Scientist: The binder covers a patch of strands, neighbouring helices and loops on a bacterial DUF4258 domain-containing protein.

The target sequence is MAEVLPLNPSPEDMARHVNRLAEDSKNVVITHHARDRMGERRITSRHLMTCLRKGRVIEGPYKAVNGDWRCTMVRAVSGMDITAAIAVNFEDDLIVVTVF

The starting antibody Fv, numbered sequentially along each chain, is VH: QVQLPESGPRLVKPSETLSLTCSVSGESISDPFASWTWIRQHPGKGLEWIGNIYYVGDTDYSPSLKTRLTISIDTSKNQFYLRLNSATAADTAVYYCARYRNGYPGRKGDIDAIDVWGQGTTVTVSS VL: DIVMTQSPLSLPVTPGEPASISCRSSQSLLDDNGNNFLDWYLQKPGQSPQLLIYLASNRASGVPDRFSGSGSGTYFTLKISRVEAEDVGVYYCMQSYELPYTFGQGTKVEIK

A model of the two together, with the target as the first chain:
């Protein structure tokens, strides 16, 4: 599947898109807020990347006013659920806005 | 349009618990990109961040209030709450609920700030 | 805690003239991605605060272009190019770089 999302992506379409983008860590931008949250919650970069690469969408996808796609990914990693609220921009940057 | 009305008793006796409710309307409180925030303003003074809660229940508290402070959320009622135990006169203030919108900094149209404030409710702690 | 210091605390203005408010933080608000976590809020008389500027220099939706923010690191400025009567109120800077989030003391802007 090419990198382009369908016009009305399902949660499954978005999950495949995010999973594919996250294979290259250079596509992943972790915001200052998300990095602080990772420290507070003891979430490592490895936990987060596993969630992005192998997780599923539990909220969204939806298109924000600025045109970015937004969703929430989840994956059980090492006995805990890792949840990431993310945005995907037109340049296919995968932006981790916050984690839980 | 999002509105955040605050409600609760306007008068609290010293040593009792200050309790407030913020009712979120115009959107769901179950927003992964929001932290639901309490801020207060002392008479004739500036603003003080009290704490926030994420829809999943995670909280952040001001260190100066942490031992007395509980913030909670009920997503089924679209509300979040403030409880401040052992009130003193120093807790007299206007209390605001607010939405802190987490975004991608530097992206056009993607705010990372407090973008919605309630109208505020005055709470007086007095004998 | 990051201490935010505003100057001046009181700013009487003449309509049509420029105004400037500064905000200094006790440590840098600049992150590794080049963003400054400094916001400006205006509280008009009898109202709740409202967002004017976020991330040092971005105007919130609906904010007139006479308002501009600038600065980086530990020193930030809010400028009003031509003050209007509706601009009176108390201006606050706030840092959201680290918890607890903290506000400056406020700058009261009023017409002379």
């Amino acid at each position: 599947m090419a990198e382009v999302l369908p016009l009305n992506p399902s949660p499954e379409d978005m999950a495949r898109h995010v999973n594919r983008l996250a294979e290259d860590s250079k596509n992943v931008v972790i915001t200052h807020h998300a990095r602080d949250r990772m420290g507070e919650r003891r979430i490592t970069s490895r936990h987060l990347m596993t969630c992005l690469r192998k997780g599923r969408v539990i909220e969204g996808p939806y298109k924000a006013v600025n045109g970015d796609w937004r969703c929430t990914m989840v994956r059980a990693v090492s006995g805990m659920d890792i949840t990431a609220a993310i945005a995907v921009n037109f340049e296919d940057d995968l932006i981790v806005v916050t984690v839980f | 349009q999002v509105q955040l009305p605050e409600s609760g008793p306007r008068l609290v006796k010293p040593s009792e618990t200050l309790s407030l409710t913020c009712s979120v309307s115009g959107e769901s409180i179950s927003d992964p990109f929001a932290s639901w925030t309490w801020i207060r303003q002392h008479p004739g003074k500036g603003l003080e961040w009290i704490g926030n809660i994420y829809y999943v229940g995670d909280t952040d508290y001001s260190p100066s209030l942490k031992t007395r402070l509980t913030i909670s959320i009920d997503t089924s009622k679209n509300q979040f709450y403030l409880r401040l135990n052992s009130a003193t006169a120093a807790d007299t203030a206007v209390y605001y609920c607010a939405r802190y919108r987490n975004g991608y900094p530097g992206r056009k149209g993607d705010i990372d700030a407090i973008d919605v404030w309630g109208q505020g409710t005055t709470v007086t702690v007095s004998s | 805690d990051i201490v935010m210091t505003q100057s001046p605390l009181s700013l009487p203005v003449t309509p049509g003239e420029p105004a400037s408010i500064s905000c200094r933080s006790s440590q840098s608000l600049l992150d590794d991605n080049g963003n400054n976590f400094l916001d400006w809020y205006l509280q008009k008389p009898g109202q709740s605060p409202q967002l004017l500027i976020y991330l040092a220099s971005n105007r919130a939706s609906g904010v007139p272009d006479r308002f501009s923010g600038s600065g980086s690191g530990t020193y930030f400025t809010l400028k009003i190019s031509r003050v209007e009567a509706e601009d009176v109120g108390v201006y606050y800077c706030m840092q959201s770089y680290e918890l607890p989030y903290t506000f400056g003391q406020g700058t009261k802007v009023e017409i002379k």

Colleague: All structures and outcomes here are computed, with each change's effect inferred from a predicted interface rather than measured.

Scientist: How do heavy-chain tyrosine 54 to phenylalanine and glycine 103 to tyrosine affect affinity?

Colleague: Predicted affinity falls sharply. Without its hydroxyl, residue 54 loses its hydrogen bond and packing with target His33. Gly103 grazes target Thr31 and Val97, whereas tyrosine finds no steady partner. Either replacement could be responsible.

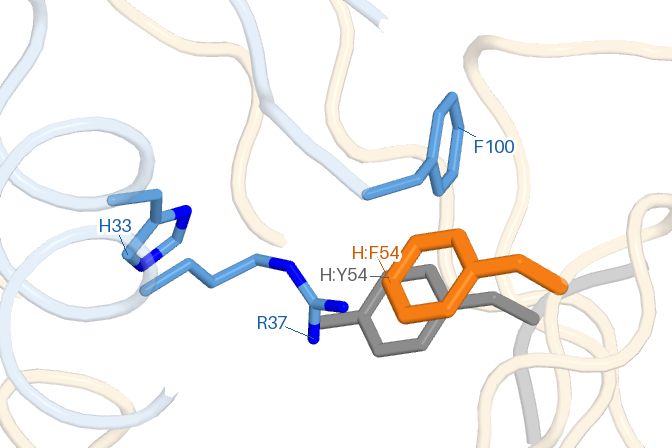
Heavy-chain tyrosine 54 to phenylalanine near target His33, Arg37 and Phe100, with the old side chain gray, the new orange and target residues blue. Dashes in these pictures mark polar contacts in a single prediction; the text goes by what most predictions agree on, which may be fewer bonds.

Scientist: Suppose we introduce heavy-chain valine 56 to leucine and glycine 103 to methionine. What happens?

Colleague: Binding is expected to weaken greatly. Leucine keeps valine's contact with target Phe100, and methionine adds packing and a backbone hydrogen bond to target Arg70. Heavy-chain Tyr104 shifts from target Val29 to Thr31, so the added bulk may disturb the loop.

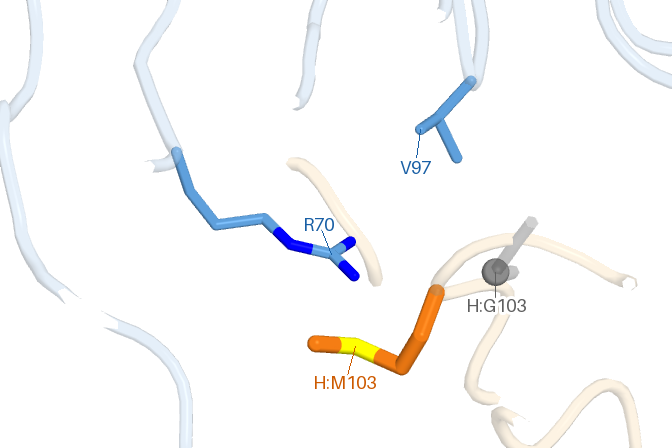
Heavy-chain glycine 103 to methionine, with target Arg70 and Val97.

Scientist: Which direction does binding move with heavy-chain tyrosine 55 to histidine and aspartate 60 to tyrosine?

Colleague: Upward, in the prediction. His55 rests against target Phe100, where tyrosine had no stable contact. Tyr60 has no steady partner, but removing the negative charge beside target Glu40 plausibly relieves repulsion. Both enter the working design.

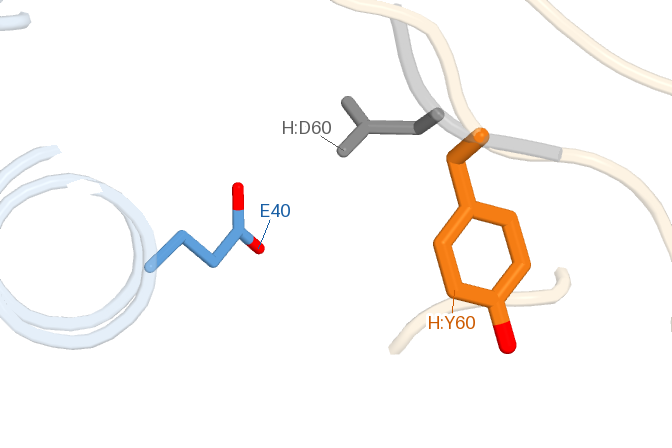
Heavy-chain aspartate 60 to tyrosine, with target Glu40.

Scientist: Does the working design lose or gain affinity with heavy-chain proline 105 to alanine and light-chain tyrosine 97 to leucine?

Colleague: It loses predicted affinity. Alanine gives up proline's contact with target Thr31, and perhaps its stiffening of the loop. Leucine retains tyrosine's packing and backbone hydrogen bond with target His32.

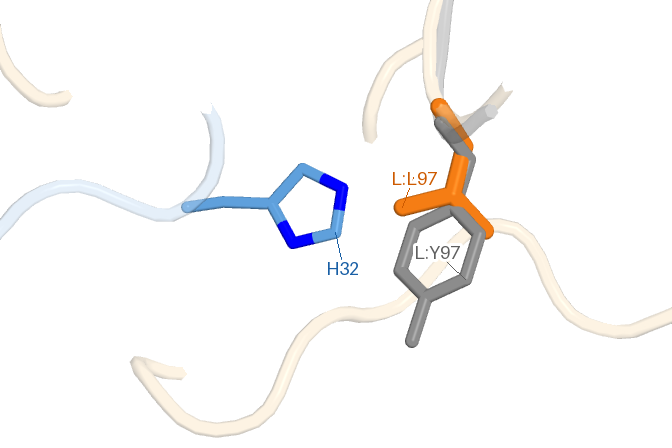
Light-chain tyrosine 97 to leucine, with target His32.

Scientist: Evaluate heavy-chain proline 32 to glutamate with lysine 108 to glutamate.

Colleague: Modelled affinity drops steeply, and the binder sits differently. Pro32 lay against target Glu59 and Phe100, while glutamate instead pairs with target Arg70, possibly pushed away by Glu59's like charge. Residue 108 loses its faint contact with target Asn66.

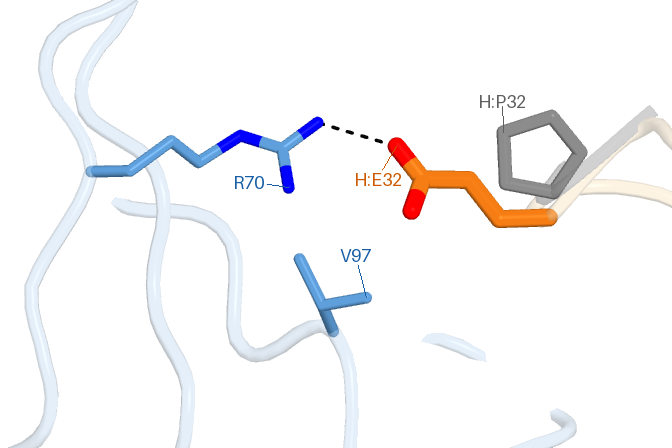
Heavy-chain proline 32 to glutamate, with target Arg70 and Val97 and the old binder laid onto the new pose.

Scientist: What would happen with heavy-chain phenylalanine 33 to tyrosine and aspartate 58 to leucine?

Colleague: Predicted binding weakens greatly, and no reliable placement emerges. In the working design, Phe33 nestles against target Arg70, Ala85, Ile86 and Val97, a largely nonpolar spot that may resist a hydroxyl. Asp58 forms salt bridges to target Arg37 and Arg41, which leucine cannot make.

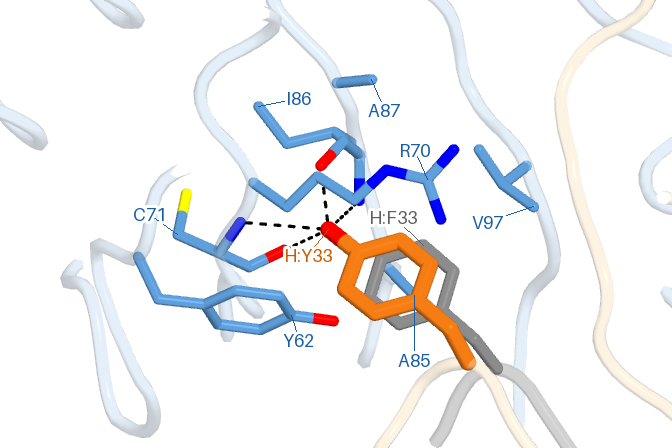
Heavy-chain phenylalanine 33 to tyrosine, with target residues including Arg70, Ala85, Ile86 and Val97.

Scientist: Which way does binding go with heavy-chain phenylalanine 33 to tryptophan and light-chain tyrosine 97 to leucine?

Colleague: Far downward, by prediction. Tryptophan keeps phenylalanine's partners and adds a hydrogen bond to target Tyr62, while leucine still holds target His32. The contacts don't explain the loss, though the larger ring may fit poorly.

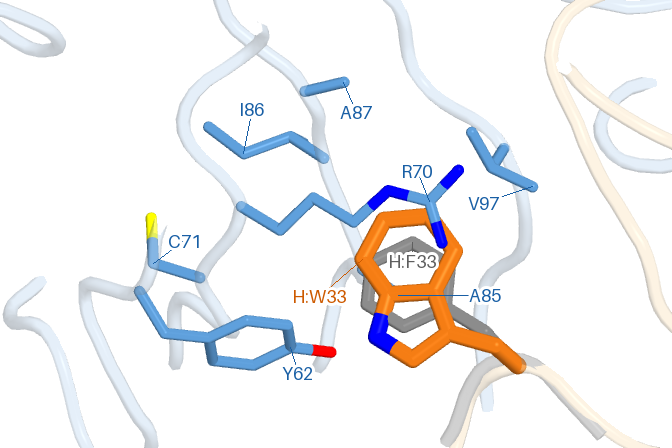
Heavy-chain phenylalanine 33 to tryptophan, with target residues including Tyr62, Arg70, Ala85 and Val97.

Scientist: Is affinity lost or gained with heavy-chain tyrosine 54 to serine and tyrosine 104 to histidine?

Colleague: The predicted loss is large, and the binder's position becomes uncertain. Tyr54 normally lies against target Arg37 and Phe100, and Tyr104 against target Val29 and Ile95. Smaller, polar side chains probably cover these surfaces less well.

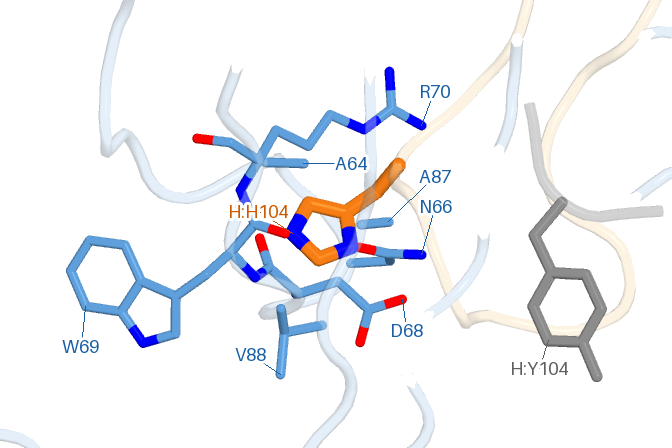
Heavy-chain tyrosine 104 to histidine, laid onto the earlier design's pose, with target residues including Asn66, Asp68 and Arg70.

Scientist: Assess heavy-chain aspartate 58 to leucine with aspartate 110 to serine.

Colleague: Computed affinity decreases. Leu58 trades salt bridges to target Arg37 and Arg41 for packing on Arg41 and Phe100. Ser110 escapes the like charge of target Asp68 but forfeits the bridge to Arg70. The lost charge pairs seem to outweigh the gains.

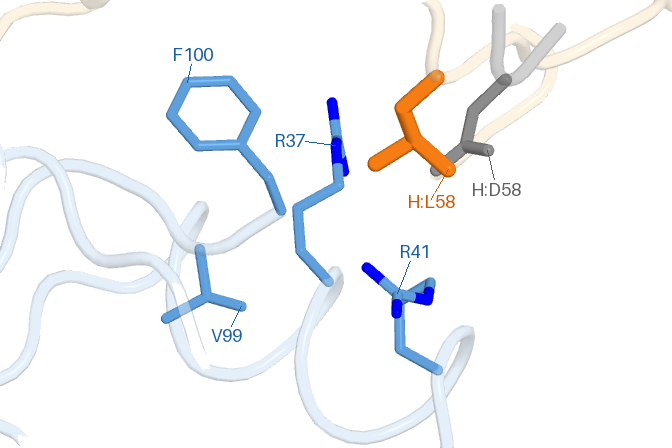
Heavy-chain aspartate 58 to leucine, with target Arg37, Arg41, Val99 and Phe100.

Scientist: Suppose we make heavy-chain asparagine 102 to tyrosine and light-chain tyrosine 97 to leucine?

Colleague: Binding is predicted to improve. Tyr102 gives up asparagine's hydrogen bond to target His33 but still packs there, and an aromatic ring may suit histidine better. Leu97 preserves the contacts with target His32, though its own contribution is unclear. Both join the working design.

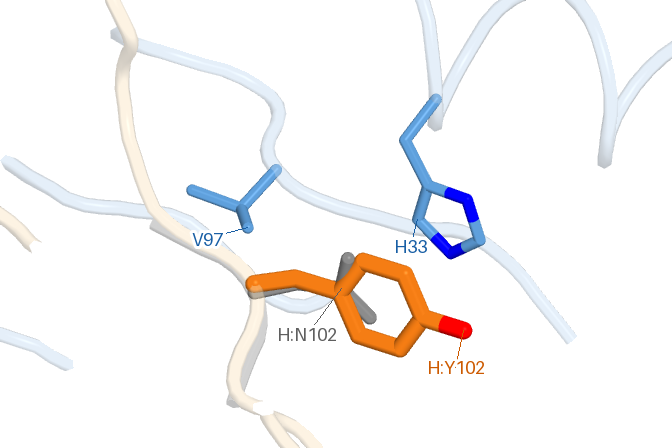
Heavy-chain asparagine 102 to tyrosine, with target His33 and Val97.

Scientist: Where does binding move with heavy-chain aspartate 58 to leucine and tyrosine 102 back to asparagine?

Colleague: Steeply downward, in the model. Leu58 again swaps both salt bridges for packing, and Asn102 only brushes target His33. Heavy-chain Tyr60 gains hydrogen bonds to target Arg37 and Glu40, apparently without compensating.

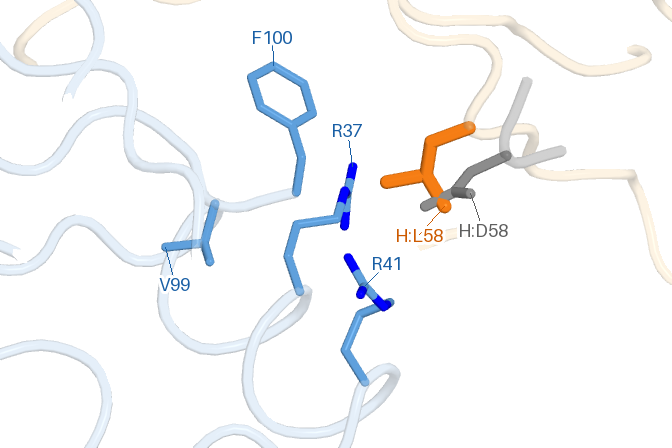
Heavy-chain aspartate 58 to leucine, with target Arg37, Arg41, Val99 and Phe100.

Scientist: Do heavy-chain proline 32 to phenylalanine and aspartate 110 to glutamate cost affinity or add it?

Colleague: They add predicted affinity. Phe32 keeps target Glu59 and Phe100 and extends to Thr72 and Thr83. The longer Glu110 retains the bridge to target Arg70 and hydrogen-bonds to Asn66, despite lying near Asp68. Heavy-chain Arg107 and Lys108 also gain contacts, while His55 leaves target Phe100. The working design takes both replacements.

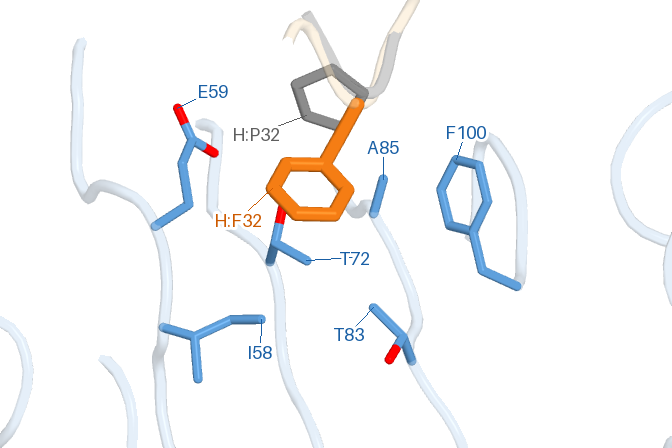
Heavy-chain proline 32 to phenylalanine, with target residues including Glu59, Thr72, Thr83 and Phe100.

Scientist: What is the effect of heavy-chain aspartate 58 to alanine with light-chain leucine 97 to tryptophan?

Colleague: Predicted affinity declines. Alanine loses both salt bridges and scarcely reaches target Arg37. Tryptophan keeps leucine's contacts with target His32, but light-chain Asp31 loses its own. Charge loss and crowding are both plausible causes.

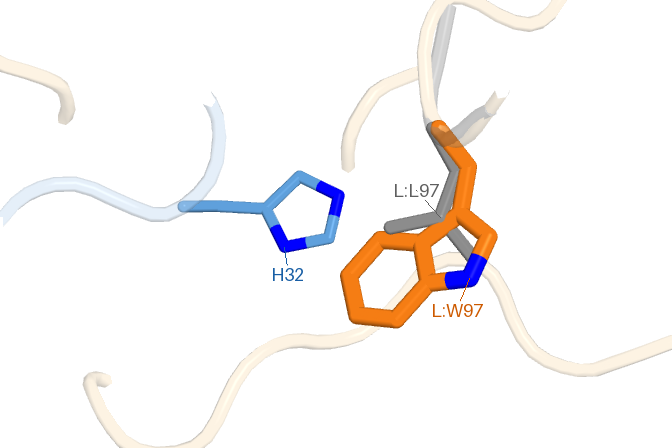
Light-chain leucine 97 to tryptophan, with target His32.

Scientist: What if we introduce heavy-chain phenylalanine 32 back to proline and tyrosine 102 to aspartate?

Colleague: Binding is expected to weaken markedly. Proline no longer reaches target Thr72 and Thr83, and Asp102 merely skims target His33, Val97 and Thr98. Removing both rings probably leaves too little close packing.

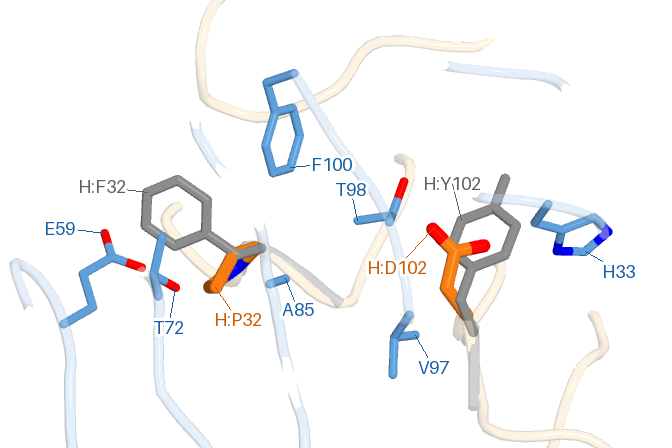
Heavy-chain phenylalanine 32 to proline and tyrosine 102 to aspartate, with target residues including His33, Glu59, Thr72 and Phe100.

Scientist: Which direction does binding take with heavy-chain arginine 107 to threonine and glutamate 110 to tryptophan?

Colleague: Downward, as modelled. Threonine loses arginine's salt bridges to target Asp68 and Glu91. Tryptophan finds no lasting contact where glutamate held target Arg70 and Asn66. This region seems to prefer complementary charges.

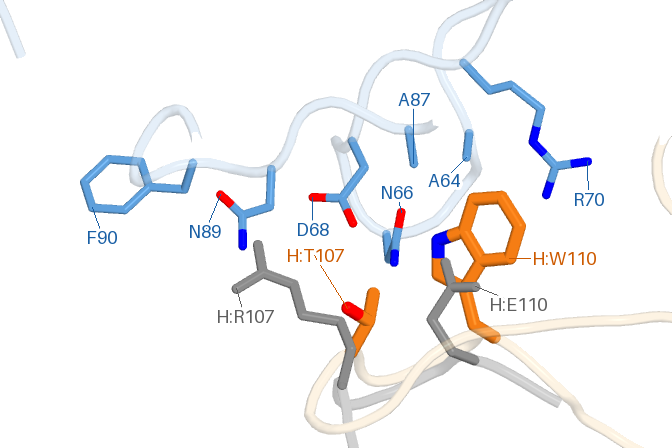
Heavy-chain arginine 107 to threonine and glutamate 110 to tryptophan, with target residues including Asn66, Asp68, Arg70 and Asn89.

Scientist: Is there a loss or a gain with heavy-chain tyrosine 102 to isoleucine and glycine 103 to leucine?

Colleague: A large predicted loss. Isoleucine keeps target His33 and adds Val97, but leucine lacks even glycine's light contacts. Heavy-chain Tyr104 leaves target Val29, as in the other designs replacing Gly103, suggesting the loop needs glycine's small size or flexibility.

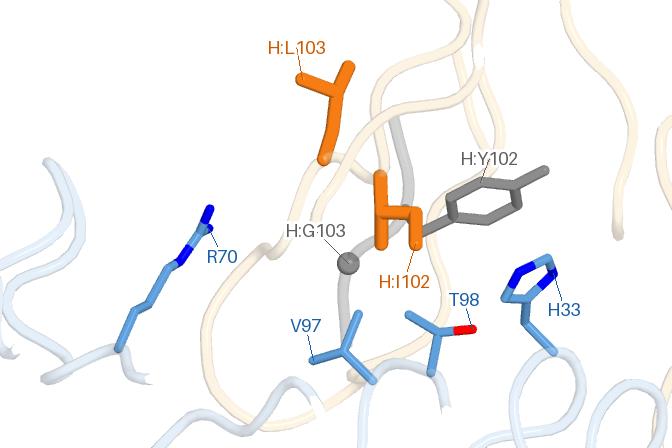
Heavy-chain tyrosine 102 to isoleucine and glycine 103 to leucine, with target His33, Arg70, Val97 and Thr98.

Scientist: Which design comes out best overall?

Colleague: The one carrying heavy-chain Phe32, His55, Tyr60, Tyr102 and Glu110 with light-chain Leu97. It is predicted to bind far better than the start, with a confidently modelled interface.

Its sequence is VH: QVQLPESGPRLVKPSETLSLTCSVSGESISDFFASWTWIRQHPGKGLEWIGNIYHVGDTYYSPSLKTRLTISIDTSKNQFYLRLNSATAADTAVYYCARYRYGYPGRKGEIDAIDVWGQGTTVTVSS VL: DIVMTQSPLSLPVTPGEPASISCRSSQSLLDDNGNNFLDWYLQKPGQSPQLLIYLASNRASGVPDRFSGSGSGTYFTLKISRVEAEDVGVYYCMQSLELPYTFGQGTKVEIK

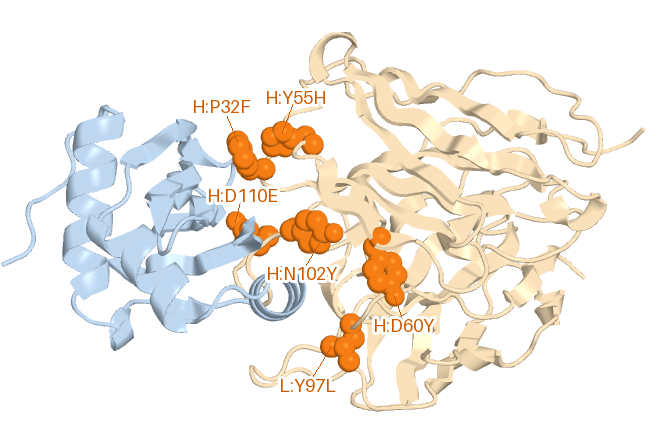
The final complex, with the target pale blue, the binder pale orange and side chains that differ from the start as orange spheres.

Scientist: So what does this target want from a binder?

Colleague: The replacements come in pairs, so individual credit is tentative. The predictions favor heavy-chain aromatic rings: Phe32 across target Thr72, Thr83 and Phe100, Phe33 against Ala85, Ile86 and Val97, Tyr54 and Tyr102 against His33, and Tyr104 against Val29 and Ile95.

They also favor matched heavy-chain charges: Asp58 for target Arg37 and Arg41, Arg107 for Asp68 and Glu91, and Glu110 for Arg70. Light-chain residue 97 reaches target His32 partly through its backbone, so its side chain may matter less.

On the heavy chain, the predictions argue against enlarging Phe33 or Gly103, removing Pro105, putting an acid at 32, 60 or 102, and trading these salt bridges for hydrophobic bulk.